Student: The target is the DNA mimic protein DMP19 C-terminal domain-containing protein from Mesorhizobium: MEEWEIDVPDFVPPATMKLMQRWGGDRFLNACNAPNEFHSILQELPADVVDVLCADLLFGDVLNGSFHQYFHNSFGITVERAISAMQTLGLPDHAEAARSALLVFGADFPQDRLARMDKMDELPETAFDEATDRFYAAEDSHPVGMHEVLQRQANQLLSKAH

The starting design is a 64-residue minibinder: LDEYKFYFRRLLSILRNSSFDESKFTEYQKEYKEKYRKKVYEYLRILFKILKENGELDPELIKI

The predicted pose of the binder on its target:
Amino acid sequence: MEEWEIDVPDFVPPATMKLMQRWGGDRFLNACNAPNEFHSILQELPADVVDVLCADLLFGDVLNGSFHQYFHNSFGITVERAISAMQTLGLPDHAEAARSALLVFGADFPQDRLARMDKMDELPETAFDEATDRFYAAEDSHPVGMHEVLQRQANQLLSKAH
Amino acid sequence: LDEYKFYFRRLLSILRNSSFDESKFTEYQKEYKEKYRKKVYEYLRILFKILKENGELDPELIKI
């Protein structure tokens, strides 16, 4: 008790990754590859959990590779739910940036990844630059940032009984 | 340790879909991307060490 042993390097997983592992893990990630399975798993999981998970998938992809990566990835199917989640979680500027990115597809967002990739092939390479810059500006101007907002909500959800 | 394998896969998924020509990023986008990727690589390095030291690092985890 008086001595402290360190068996594992200093790694503390983000709460959003713990939440995702607890509420579907690989099944949630794999469901993004098929619209029917995605919509099914959204009905099975708690709505407040789904909000955090969809927003987190958007955040990671957009920060790593812009909205172009996000929509080219299977995770792009989460966009409408992620926008709604950002509004609910007090991230309206992030939500508006993501909405401007969604509007690049026009009235009918392709939920099927292959159809979405085909549509993206018709767009200029710069099609998502403005939305991406807007999203980064929202992150820079937010008092704590979207990452922290999501970690706080994920921690709250992880602490619920059951 | 299964949760650490999932964390590893999740972090790799962030890096895996870089299909866009990075020379086309604006300076602002490049700076933001570099800052974020540093954090992702830091987590991956730690998880790789944990999984390797526990004999749980298999080829399927590295393959993306």
């Amino acid at each position: 008790m008086e001595e402290w042993e360190i068996d594992v390097p200093d790694f503390v997983p983000p709460a959003t990754m713990k939440l995702m592992q607890r509420w579907g893990g690989d099944r949630f990630l794999n469901a993004c590859n098929a619209p029917n399975e995605f919509h099914s798993i959204l009905q099975e999981l708690p709505a407040d959990v789904v909000d955090v998970l969809c927003a987190d998938l958007l955040f990671g992809d957009v920060l790593n590779g812009s909205f172009h990566q996000y929509f080219h990835n299977s995770f792009g199917i989460t966009v409408e739910r992620a926008i709604s989640a950002m509004q609910t979680l007090g991230l309206p500027d992030h939500a508006e940036a993501a909405r401007s990115a969604l509007l690049v597809f026009g009235a009918d967002f392709p939920q099927d990844r292959l159809a979405r990739m085909d549509k993206m092939d018709e767009l200029p390479e710069t099609a998502f630059d403005e939305a991406t810059d807007r999203f980064y500006a929202a992150e820079d101007s937010h008092p704590v940032g979207m990452h922290e907002v999501l970690q706080r909500q994920a921690n709250q959800l992880l602490s619920k009984a059951h | 340790l299964d949760e650490y394998k999932f964390y590893f896969r999740r972090l790799l998924s962030i890096l895996r879909n870089s299909s866009f020509d990075e020379s086309k990023f604006t300076e602002y986008q490049k700076e933001y991307k570099e800052k974020y990727r540093k954090k992702v690589y830091e987590y991956l390095r730690i998880l790789f060490k944990i999984l390797k030291e526990n004999g749980e690092l298999d080829p399927e985890l590295i393959k993306i």

How does it sit?

Tutor: All structures and outcomes here are computed predictions, untested by experiment. The binder's first helix lays F6 and Y7 against the target around M17 and Q21, and a loop passes target H72. The second helix sets Y28 and Y32 against target Y136, crosses target N64 and reaches target F11. This design is our first reference.

Student: Binder L15 only grazes target N64. Is L15->H a good or bad idea for binding?

Tutor: Bad: predicted binding drops sharply. No reliable pose emerges, so contacts cannot explain it. Leucine may support the binder's own fold.

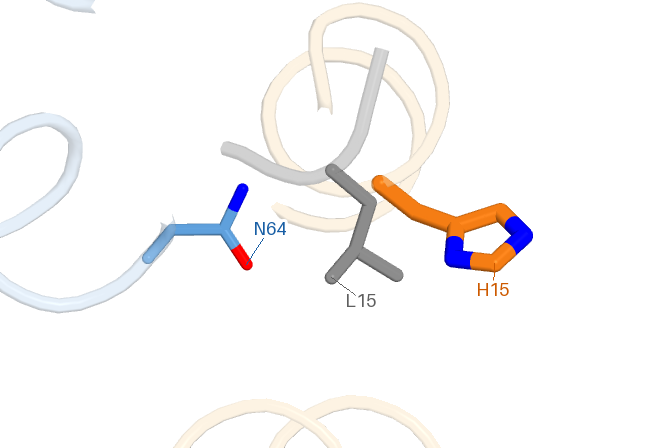
L15->H beside target N64, with the old side chain gray, the new one orange and the target blue. Dashes in these pictures mark polar contacts in a single prediction; some don't hold up in repeat predictions, and the text doesn't count them.

Student: Binder I46 rests on target F11. Would I46->V loosen the grip?

Tutor: No, the modelled grip stays about the same, and the reference stands. Valine keeps F11 and adds target P9, so a smaller hydrophobic group seems sufficient.

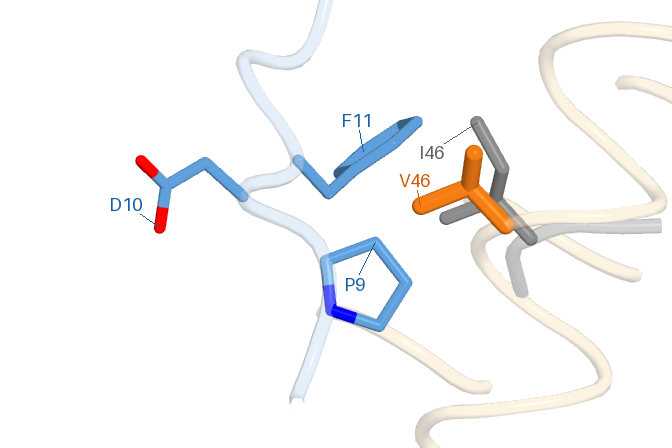
I46->V with target P9, D10 and F11.

Student: Binder Y28 touches target D133 and Y136, hydrogen-bonding to D140 and the backbone of Y136 and A137. Does Y28->F raise, lower or preserve binding?

Tutor: It greatly lowers predicted binding. The ring meets target Y136 and D140, but the hydrogen bonds vanish, suggesting that the hydroxyl anchors this helix. Binder R10 also loses contacts.

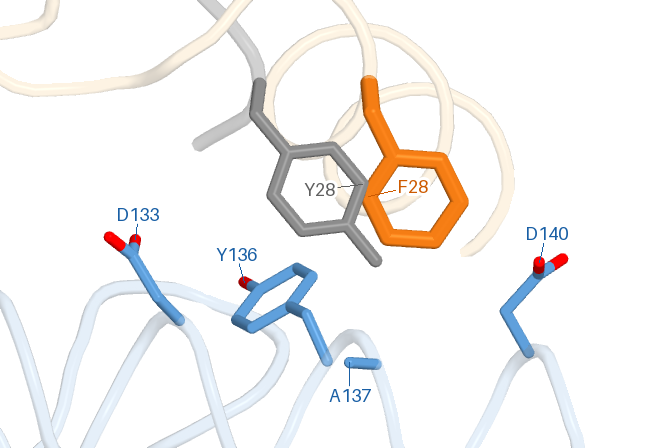
Y28->F with target D133, Y136, A137 and D140.

Student: Binder S13 touches target F75, and binder L47 target F11. What do S13->F and L47->F do to the complex's strength?

Tutor: They weaken it in the prediction. Both keep their partners, with F13 adding target L29 and F47 target M17. The extra contacts don't explain the loss, though either ring might fit awkwardly.

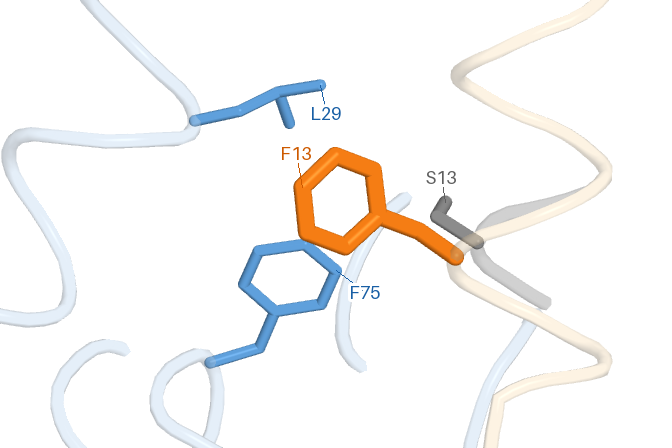
S13->F with target L29 and F75.

Student: Binder Y32 lies against target L63, Y136 and E139 and hydrogen-bonds to D140. Binder R37 packs against and bonds to target N64. True or false: with Y32->R and R37->Q, binding falls below the reference.

Tutor: True, it is predicted to bind less well. R32 forms a salt bridge with target D140 but leaves L63 and E139, while Q37 keeps only the hydrogen bond. Lost packing at either position may outweigh the new charge pair.

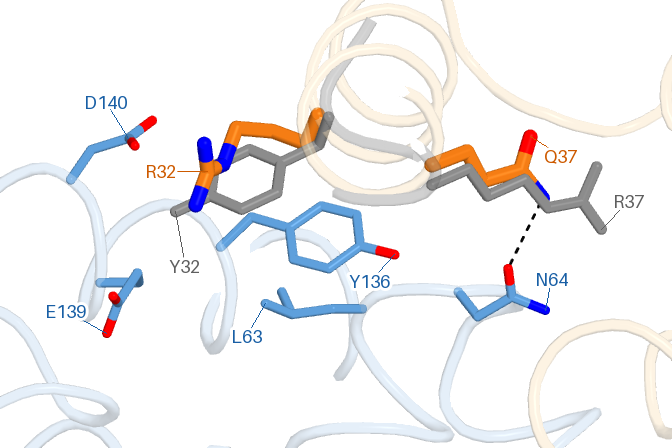
Y32->R and R37->Q with target L63, N64, Y136 and D140.

Student: Binder K33 hydrogen-bonds to target N64's backbone, while binder E53 has no steady partner. Are K33->S and E53->K a good or bad idea?

Tutor: Good: predicted affinity rises, and this becomes the reference. S33 keeps the backbone bond, K53 meets target V8, and the binder's loop gains hydrogen bonds to target H72 and N73. Serine may hold that bond with less flexibility to lose, and lysine may suit the acidic target, but their effects aren't separated.

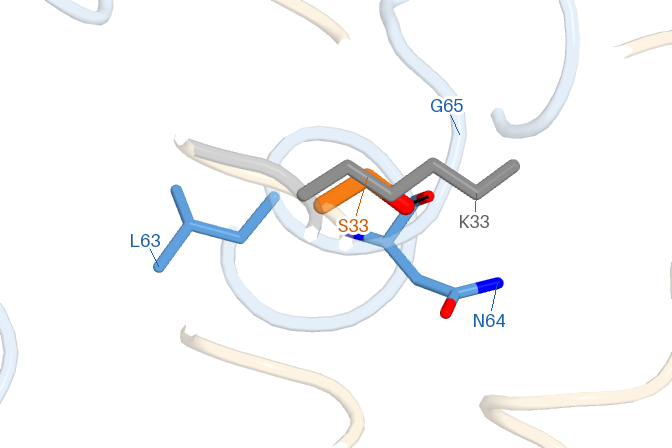
K33->S with target L63, N64 and G65.

Student: Binder Q29 now bonds to target D129 and touches T132 and Y136, while binder Y32 spans target L63 to D140. Would Q29->H with Y32->R loosen the grip?

Tutor: Yes, the predicted grip loosens greatly, leaving no dependable pose. Both old residues touch target Y136, so disturbing that patch is a plausible cause.

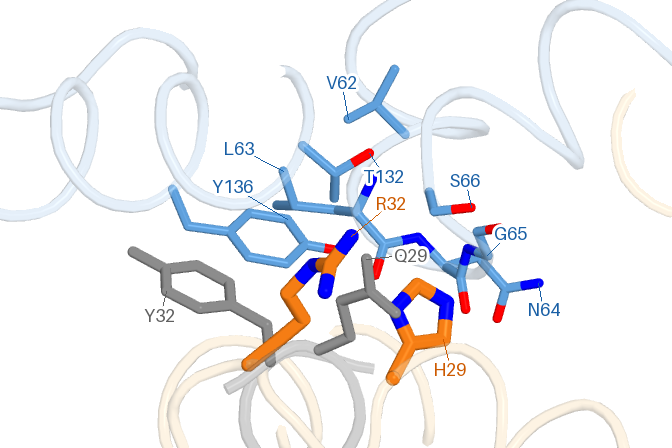
Q29->H and Y32->R, overlaid on the earlier pose, with target L63, T132 and Y136.

Student: Binder E3 touches target Q21, and binder K49 skims the target's own E3. Do E3->Q and K49->M raise, lower or preserve binding?

Tutor: They roughly preserve predicted binding, and neither is kept. Q3 still meets target Q21, and M49 rests on target V8 and P9, with no evident net benefit.

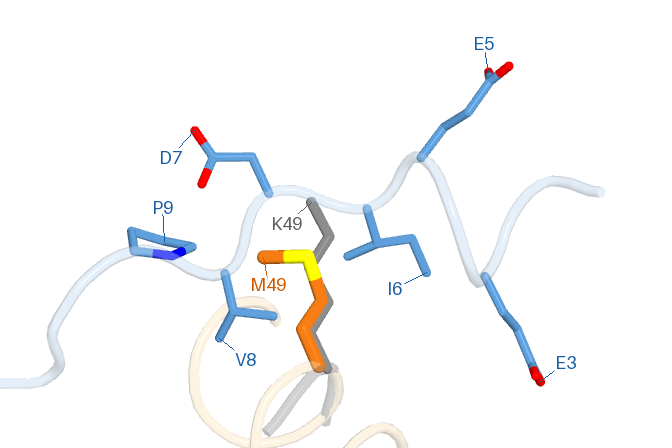
K49->M with target E3, V8 and P9.

Student: Binder N17 and S18 hydrogen-bond to target Q69 and H72, respectively. What do N17->E and S18->N do to the complex?

Tutor: They weaken the modelled complex considerably. E17 pairs with target R113 and N18 touches target Q69, but bonds to H72, N73 and D56 on the target disappear. The loop may settle less favorably.

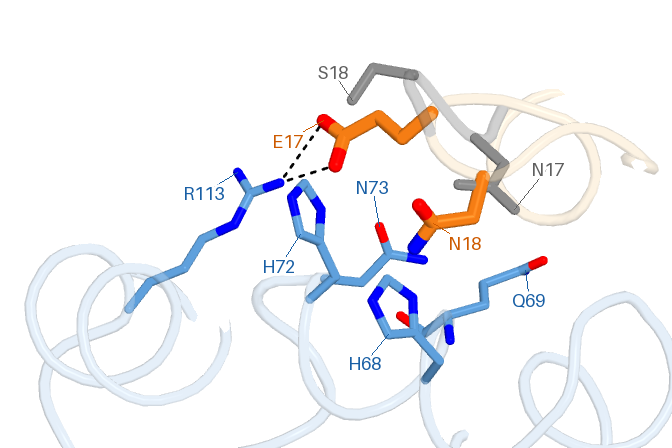
N17->E and S18->N with target Q69, H72 and R113, the old binder overlaid on the new pose.

Student: Binder F6 nestles among target M20, Q21, G25, D26 and L29, and binder L15 grazes target N64. True or false: F6->V with L15->S binds less well than the reference.

Tutor: True, by prediction. The pose shifts, V6 no longer reaches target D26 or L29, and S15 has no lasting contact. Valine probably underfills the site, though losing L15 may also matter.

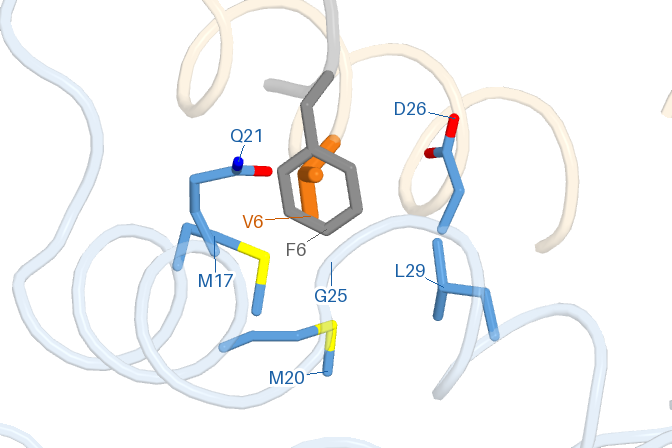
F6->V with target M20, Q21, D26 and L29.

Student: Binder R10 touches target M17, M20 and L29 and pairs with D56, while binder Y32 bonds to target D140. Are R10->Y and Y32->L a good or bad idea?

Tutor: Bad: computed binding drops steeply. Y10 keeps that packing, adds target L57 and hydrogen-bonds to D56, while L32 loses target D140. Leucine's lack of a hydroxyl is one suspect, but neither substitution is isolated.

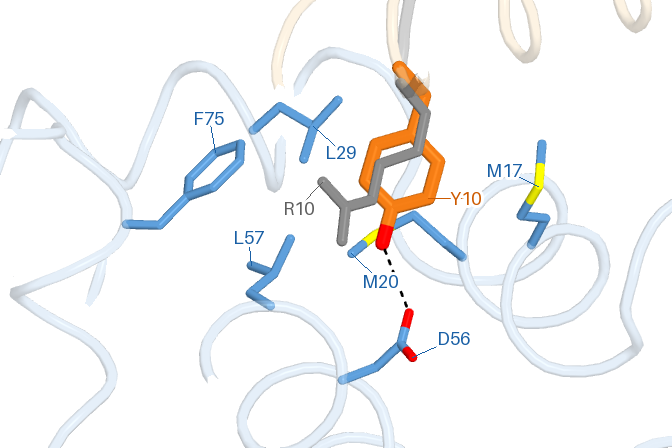
R10->Y with target M17, M20, L29, D56 and L57.

Student: Binder Y28 bonds to target D140 and nearby backbone, and binder I50 now touches target V8. Would Y28->I with I50->W lose grip?

Tutor: Yes, the expected grip is far looser, and no pose is trustworthy. That fits a need for Y28's hydroxyl, although tryptophan's bulk could contribute.

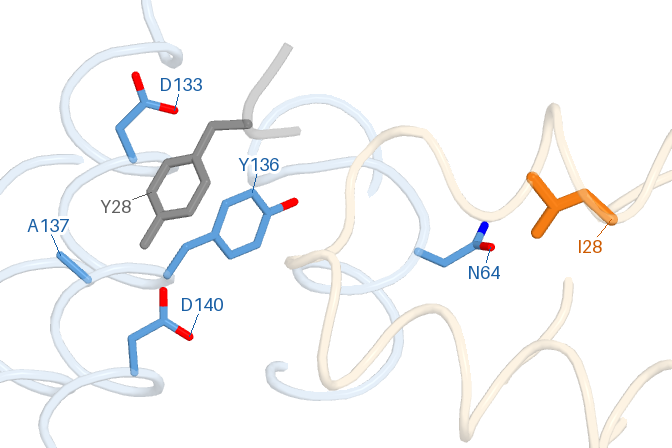
Y28->I, overlaid on the earlier pose, with target Y136, A137 and D140.

Student: Binder E3 meets target Q21, and binder T26 brushes target D129 and D133. Do E3->H and T26->K raise, lower or preserve binding?

Tutor: They lower predicted binding sharply. H3 bonds to target Q21 and K26 forms salt bridges with both aspartates, yet binder R10 and S13 lose contacts. The new bonds may come at the expense of overall fit.

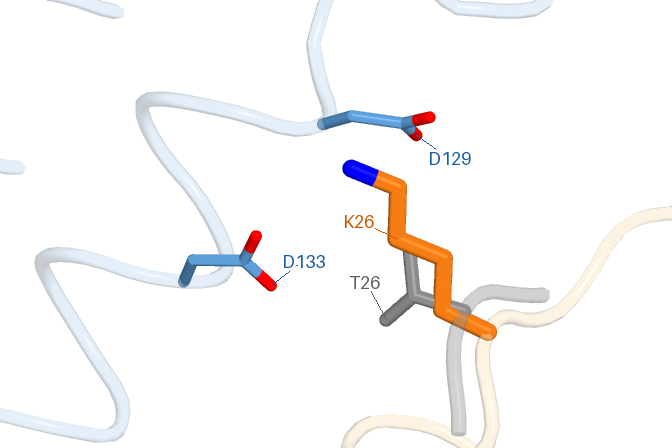
T26->K with target D129 and D133.

Student: Binder Y7 covers target F11, P13, M17, K18 and Q21, sharing Q21 with binder E3. What do E3->M and Y7->A do to the complex?

Tutor: They weaken it greatly in the model. M3 spreads onto target P13 and K18, but A7 hardly reaches anything. Methionine probably cannot make up for the ring's broad coverage.

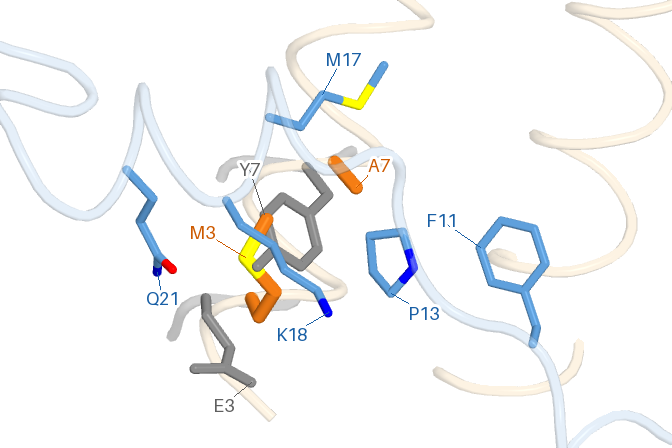
E3->M and Y7->A with target F11, P13, M17, K18 and Q21.

Student: Binder Q29 bonds to target D129, while binder R45 has no steady partner. True or false: Q29->L with R45->M binds less well than the reference.

Tutor: True, predicted binding is far poorer, with no credible pose to inspect. Leucine cannot make glutamine's hydrogen bond, and removing arginine's charge may also hurt against an acidic target.

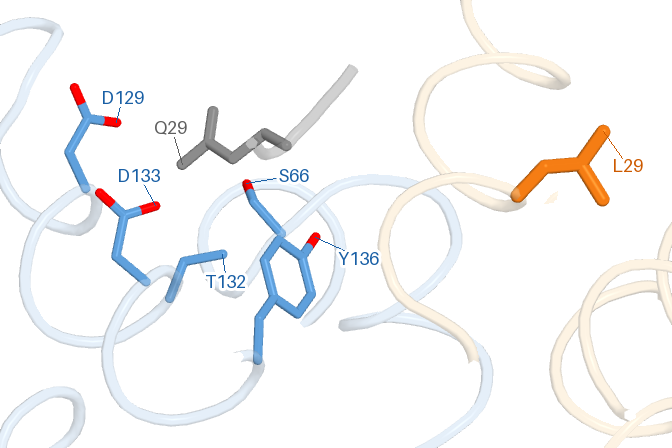
Q29->L, overlaid on the earlier pose, with target D129, T132 and Y136.

Student: Binder S18 hydrogen-bonds to target H72. Is S18->P a good or bad idea?

Tutor: Good: predicted affinity rises, making this the reference. P18 has no steady target contact, but neighboring S19 gains packing against target Q69 and N73. Proline may stiffen the loop in a useful shape. Binder R10 loses its salt bridge to target D56, so that pair appears dispensable.

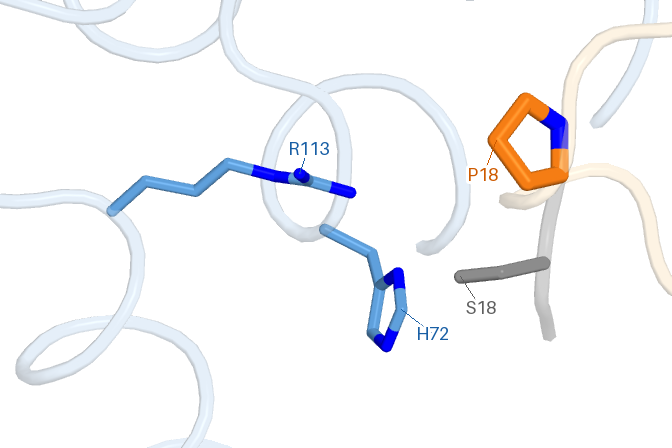
S18->P with target H72 and R113.

Student: Binder Y36 lies on target G60, L63 and N64, and binder R37 packs against and bonds to that same N64. Would Y36->F with R37->Q loosen the grip?

Tutor: Yes, the modelled grip loosens. F36 keeps its partners, while Q37 keeps the bond but loses the packing. Both variants carrying R37->Q fare worse, hinting that arginine's long side chain matters, though neither isolates it.

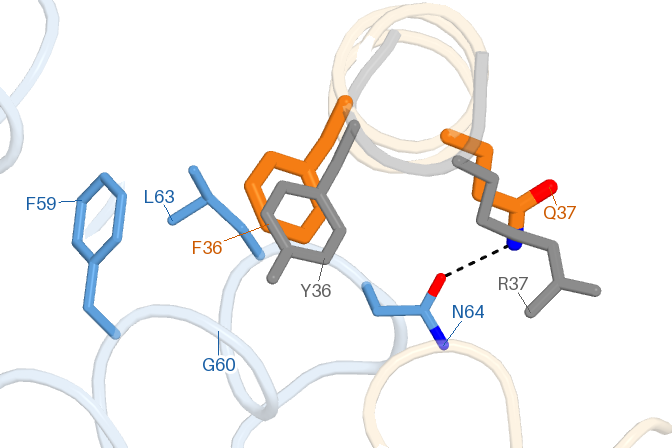
Y36->F and R37->Q with target G60, L63 and N64.

Student: Which design is best overall?

Tutor: The one carrying K33->S, E53->K and S18->P, which has a confidently modelled interface and is predicted to bind far better than the start: LDEYKFYFRRLLSILRNPSFDESKFTEYQKEYSEKYRKKVYEYLRILFKILKKNGELDPELIKI

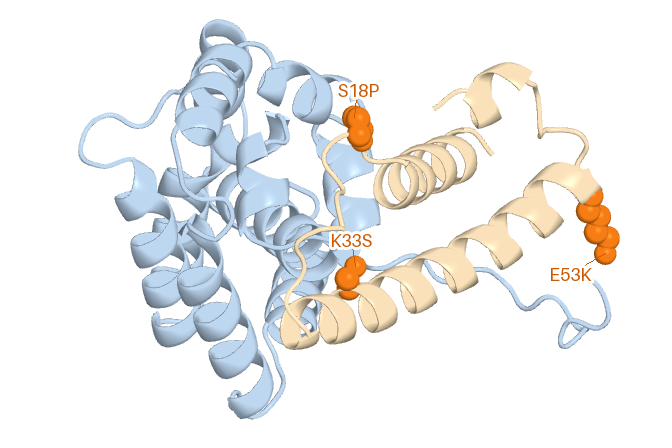
The final complex, with the target pale blue, the binder pale orange and side chains changed from the start as orange spheres.

Student: So what does this target want from a binder?

Tutor: The predictions favor aromatic rings at binder positions 6 and 7, covering the target around M17 and Q21, and tyrosines at 28 and 32, packing against target Y136 and bonding to D140. The case for Y28's hydroxyl is clearest, since most other evidence comes from paired substitutions.

They also favor polar Q29 by target D129, and S33, Y36 and R37 around target N64, with moderately sized hydrophobic residues at 46, 47 and 50 over target F11. Leucine at 15 and proline at 18 seem to help through the binder's shape. They argue against shrinking the aromatic anchors, adding bulky rings near target F11 and F75, or trading existing fit for an extra salt bridge.